Interviewer: The target is phosphoenolpyruvate--glycerone phosphotransferase from Bacillales, possibly one domain of it: MNYVGIVLVSHSSELVSGLKKLLIQVAPQVPIAVAGGTNENEIGTSAEKIKEAIESVYSAKGVAVFVDLGSALMNTELALEWLEGFDNIKIVDAPIVEGAYAGAVASGMGCTLESVLYDASEAKNLVKI

The starting minibinder is: MSRRERRRAEREYREELRRIIERAKREGGQSPVEAVRDAHEERRHDPLWRNFIFREGPRILAML

Here is the predicted structure of the unmutated complex.
Amino acid sequence: MNYVGIVLVSHSSELVSGLKKLLIQVAPQVPIAVAGGTNENEIGTSAEKIKEAIESVYSAKGVAVFVDLGSALMNTELALEWLEGFDNIKIVDAPIVEGAYAGAVASGMGCTLESVLYDASEAKNLVKI
Amino acid sequence: MSRRERRRAEREYREELRRIIERAKREGGQSPVEAVRDAHEERRHDPLWRNFIFREGPRILAML
């Protein structure tokens, strides 16, 4: 069975590597890739890393992309332009930790991209206490 | 809603999911993953249900 892929974009490679480690334990069947830092592994983003991460988890089920900060959107959108032939790649407007967790759980339950996006976008409203 | 009331609701949701999964395995036709997906699609707009899925995600996925 194919699952909606998850891509984690951050200015910090360590941030998304740690987040991926957490999410893999929760949802081991869900494809998860990271794109953190510049090509030189400094603080920043790289459209090339983002494109490669998306390709690595892509399937007919699609991909949900999460970013750490709004300043990552330009390179993320650039990567999507380079992937014009790929359908069902969407950026989620959600806090990256809570959103990617909710998205990974929904993906692991076999949900469609639309449902994964909905659950992830609602993560800001979830109660931790 | 109190902590006690929330925990009771979550136990009821967990038992319901367990029954849905067991029925799917026993009767065939729809897979357990598909049955859980459908149950979630019916309830995903309910805040209590969403909080339950959020808290119990790892346990739910482990049953599948």

Designer: All structures here are modelled, and the effects on binding are computed from them rather than measured.

Interviewer: What does L61V do to the binder?

Designer: It is predicted to be severely damaging. Leu61, in the binder's third helix, fills a hydrophobic patch formed by target Val26, Ala27, Val105, Gly108 and Met109. Valine keeps only Val26, probably because it is too short. The starting design remains our template, the best so far.

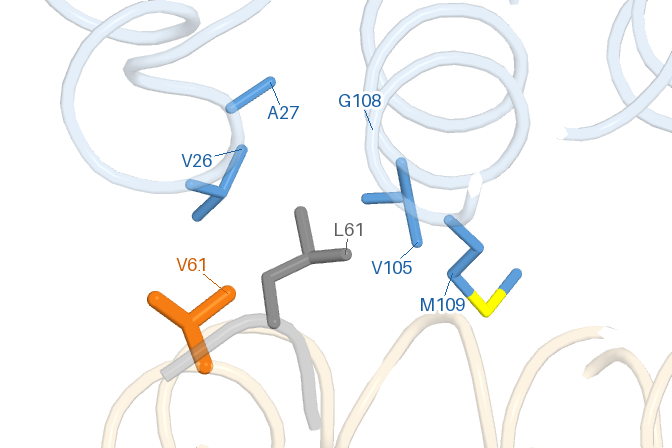
L61V beside target Val26, Val105 and Met109, with the old side chain gray, the new one orange and target residues blue. In every panel, a dashed line is a polar contact in that particular model; the description keeps to bonds found in a majority of the models.

Interviewer: And L61P?

Designer: This mutant is far less likely to bind, by the model, which finds no reliable placement for it. Proline lacks leucine's reach and may also distort the helix.

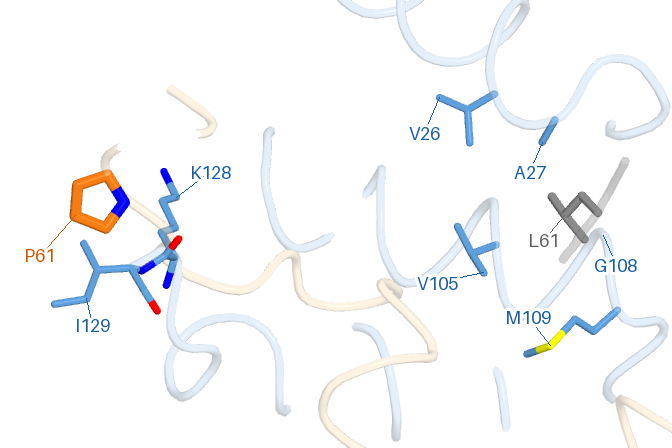
L61P laid onto the template's pose, near target Val26, Val105 and Met109.

Interviewer: What about E12Q, in the first helix?

Designer: It is predicted to be tolerated, with no real change. Neither glutamate nor glutamine touches the target consistently, so the charge seems unimportant here. The template stays.

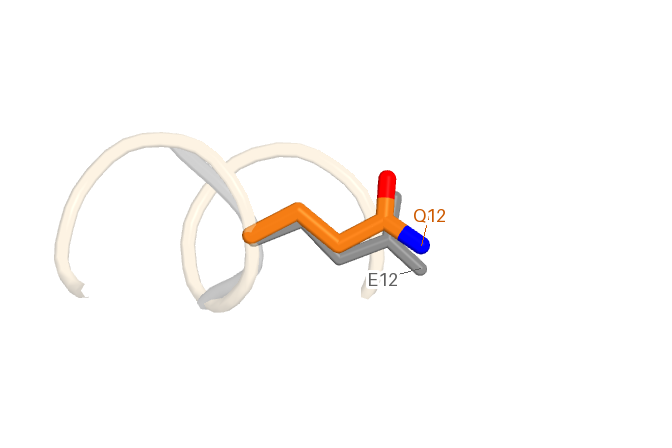
E12Q, with no target residue close enough to draw.

Interviewer: How does N51Q fare?

Designer: The replacement is predicted to be advantageous and enters the template. Asn51, in the third helix, hydrogen-bonds to the backbone of target Val127. Glutamine keeps that bond and also rests against the valine, a contact its extra methylene plausibly allows.

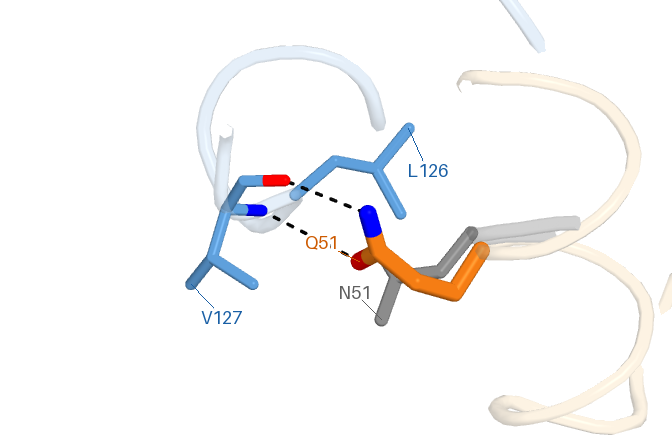
N51Q beside target Leu126 and Val127.

Interviewer: What happens with V33Y, in the second helix?

Designer: Binding becomes much less likely, by the model. Tyrosine retains valine's contacts with target Met1 and Met109, and adds Gly110, including a hydrogen bond to its backbone. Elsewhere, binder Gln51 shifts its packing from target Val127 to Leu126. The ring may nudge the whole binder, but the contacts don't explain so large a loss.

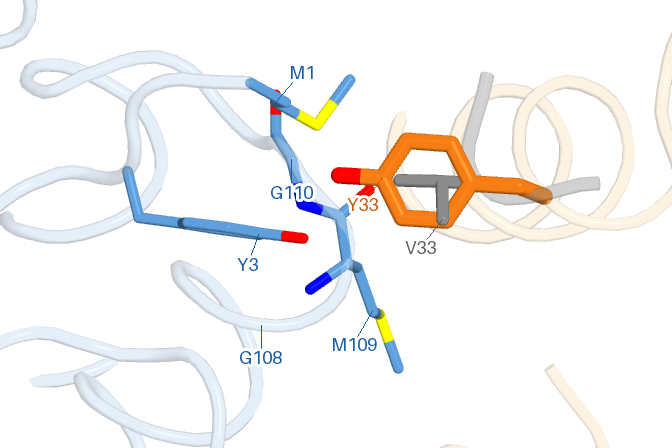
V33Y near target Met1, Met109 and Gly110.

Interviewer: And L61N?

Designer: Heavy damage is predicted. Asparagine touches target Val26 and Pro28 but gives up the rest of leucine's patch, and binder Pro58 loses target Tyr101. Although close to leucine in size, a polar amide is presumably a poor match for this greasy surface.

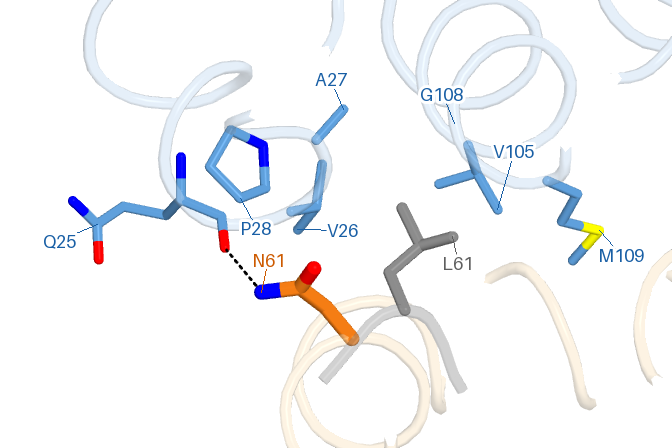
L61N near target Val26, Pro28, Val105 and Met109.

Interviewer: What does P58Q do?

Designer: The model finds it about as likely to bind, so proline stays. Pro58, in the third helix, lies against target Val26 and Tyr101. Glutamine keeps only Val26, but the backbone of binder Gly57 gains a hydrogen bond to Tyr101, which may compensate.

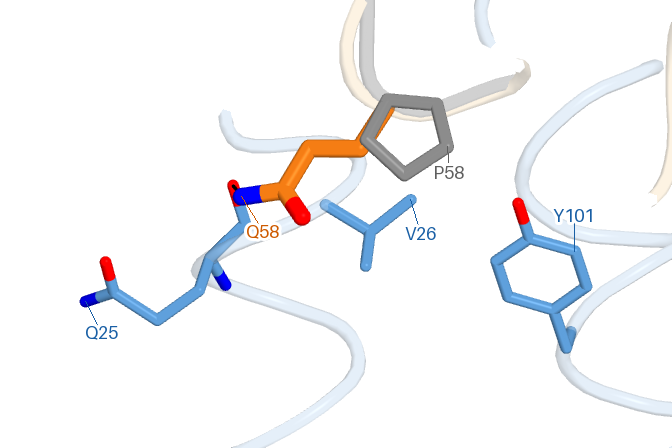
P58Q beside target Val26 and Tyr101.

Interviewer: How about F54W?

Designer: It is predicted to be tolerated, without a gain, and isn't kept. Phe54, in the same helix, contacts target Tyr101, Leu126 and Lys128, and its backbone hydrogen-bonds to Tyr101. Tryptophan preserves all this and reaches Glu98, so either aromatic seems to fit.

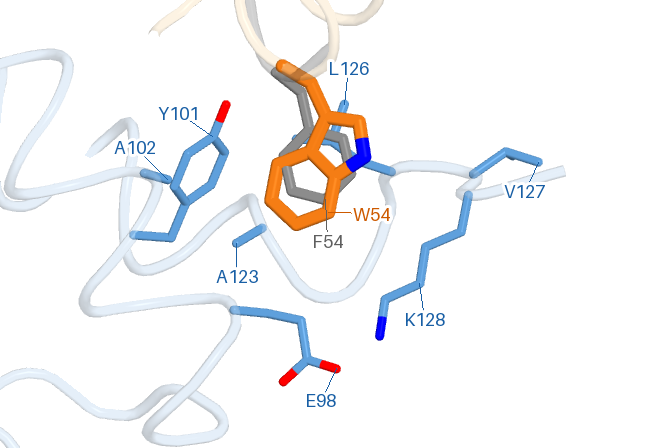
F54W among target Glu98, Tyr101, Leu126 and Lys128.

Interviewer: And its neighbour, with R55I?

Designer: That mutant is less likely to bind, by the model. Arg55 only brushes target Tyr101, Lys128 and Ile129, and isoleucine just grazes Tyr101. Such faint contacts explain little, though a long, charged side chain may suit this spot near the target's C-terminus.

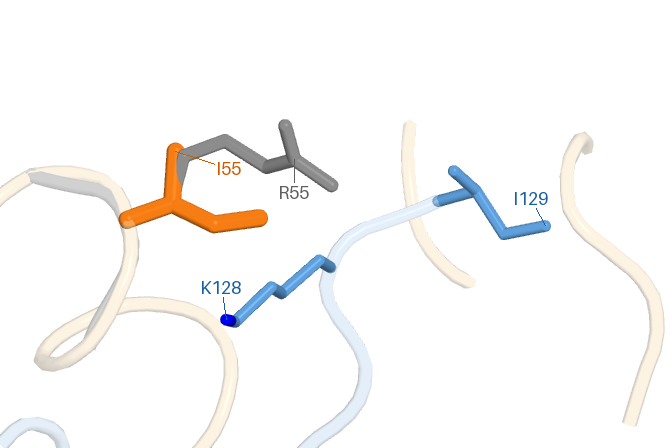
R55I near target Lys128 and Ile129.

Interviewer: What comes of G57P?

Designer: The prediction is that it is very damaging. Gly57 hardly meets target Tyr101 and Val105, while proline presses against both. However, binder Phe54 loses its backbone hydrogen bond to Tyr101, and Leu61 loses target Ala27. Proline probably crowds the site or bends the third helix.

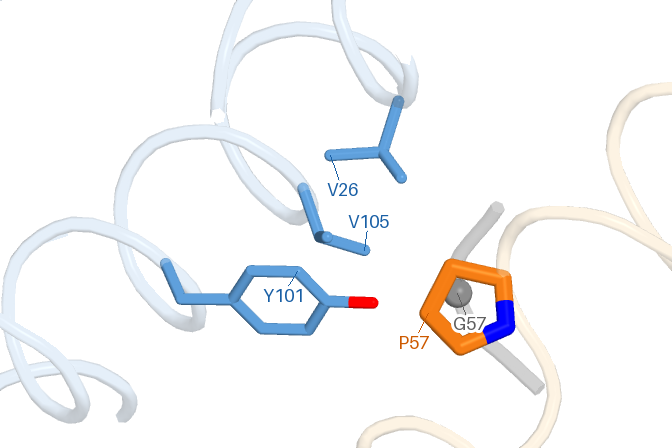
G57P beside target Val26, Tyr101 and Val105.

Interviewer: What about R50A?

Designer: By the model, this mutant is more likely to bind, and it becomes the template. Arg50, in the third helix, forms a salt bridge with target Asp119 and touches Glu122. Alanine gives those up and merely skims Leu126, but binder Gln51 now settles against Leu126. Removing a bulky, flexible side chain may be worth more than an exposed salt bridge.

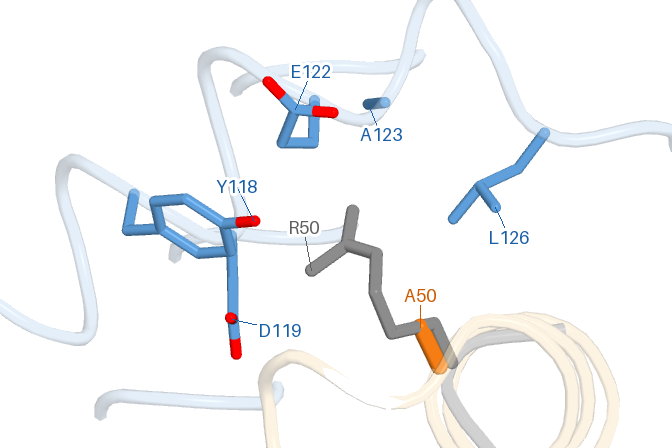
R50A near target Asp119, Glu122 and Leu126.

Interviewer: And L64F, at the binder's tail?

Designer: It is predicted to be damaging. Leu64 lightly touches target Gly108 and Met109, whereas phenylalanine lies more firmly against Met109. That added contact leaves the setback unexplained.

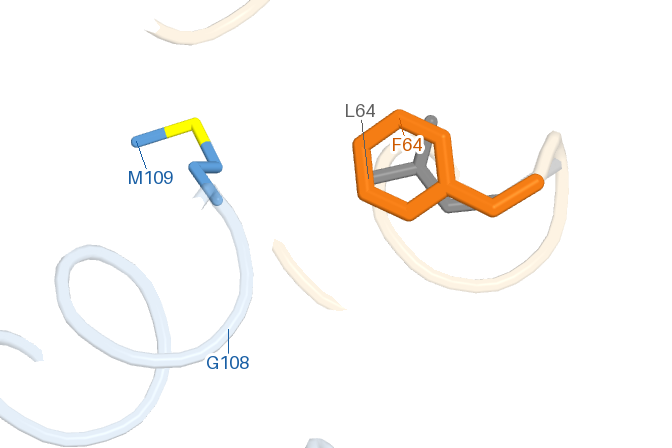
L64F beside target Gly108 and Met109.

Interviewer: How does L61Y do?

Designer: The model makes binding far less likely. Like asparagine, tyrosine touches target Val26 and Pro28 and loses Ala27, Val105, Gly108 and Met109. Its ring is probably too large to sit where leucine does.

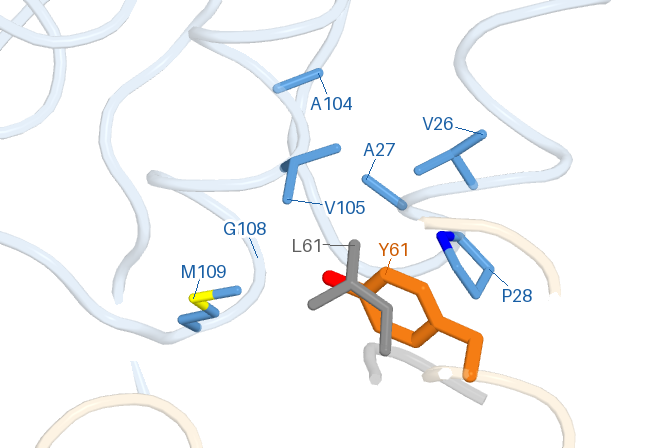
L61Y near target Val26, Pro28, Val105 and Met109.

Interviewer: What about E41N, in the second helix?

Designer: The predicted effect is neutral, so glutamate stays. Glu41 hydrogen-bonds to target Ser115, while the shorter asparagine scarcely reaches Ser115 or Cys111. Binder Arg44 gains a salt bridge with target Asp119, perhaps offsetting the loss.

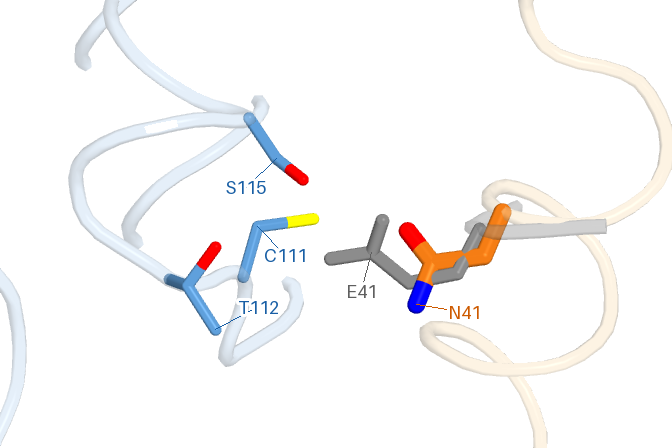
E41N near target Cys111, Thr112 and Ser115.

Interviewer: And L61V on the present template?

Designer: Again it is predicted to be severely damaging. Valine leaves the hydrophobic patch except for a glancing touch on target Val26, and binder Val33 and Pro58 lose target Met1 and Tyr101, respectively. The replacements at 50 and 51 don't rescue it.

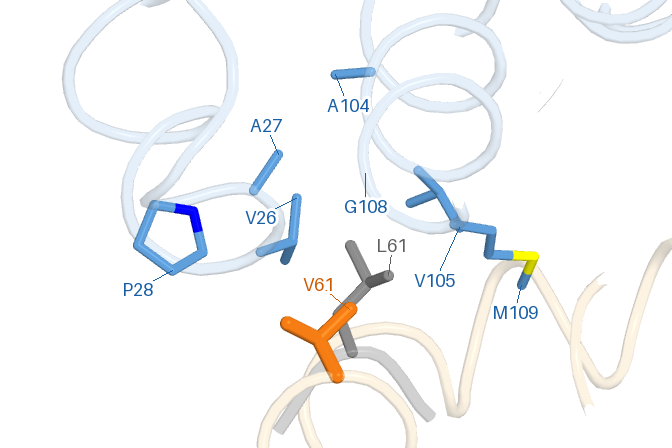
L61V on the later template, near target Val26, Val105 and Met109.

Interviewer: What does R44Q do?

Designer: It is predicted to be advantageous and is carried forward. Arg44, in the loop after the second helix, lies against target Ser115 and Tyr118 and hydrogen-bonds to the serine. Glutamine keeps these contacts and adds hydrogen bonds to Asp119 and the Ser115 backbone. Binder Glu41 also gains target Cys111 and hydrogen bonds to Thr112. A compact amide that both donates and accepts seems to suit this polar surface.

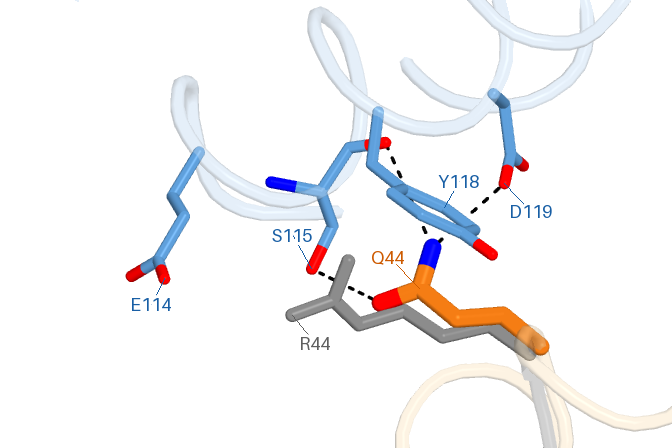
R44Q beside target Ser115, Tyr118 and Asp119.

Interviewer: Which design is best overall?

Designer: R44Q/R50A/N51Q, which the model finds far more likely to bind than the start, with a confidently predicted interface: MSRRERRRAEREYREELRRIIERAKREGGQSPVEAVRDAHEERQHDPLWAQFIFREGPRILAML

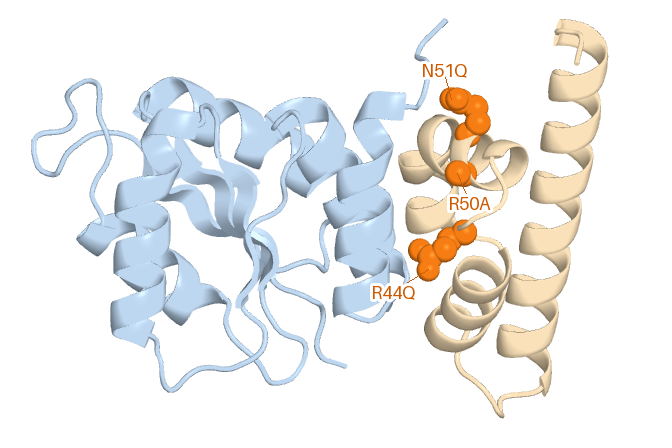
The final complex, with the target pale blue, the binder pale orange and the changed side chains as orange spheres.

Interviewer: So what does this target want from a binder?

Designer: The predictions favor leucine at binder position 61, against the patch around target Val26, Val105 and Met109; shorter, polar, aromatic and proline replacements all fare much worse. They favor an aromatic at 54, against target Tyr101 and Leu126. Binder Val33, Val36, His40 and Ile53 also cover target Met109, though only Val33 is varied here.

At the polar edge, they favor glutamine at 44 for target Ser115 and Asp119, glutamine at 51 for the Val127 backbone, and alanine over arginine at 50. Positions 12, 41 and 58 appear more forgiving. They disfavor proline at 57, isoleucine at 55, tyrosine at 33 and phenylalanine at 64, even where the larger side chain adds contact.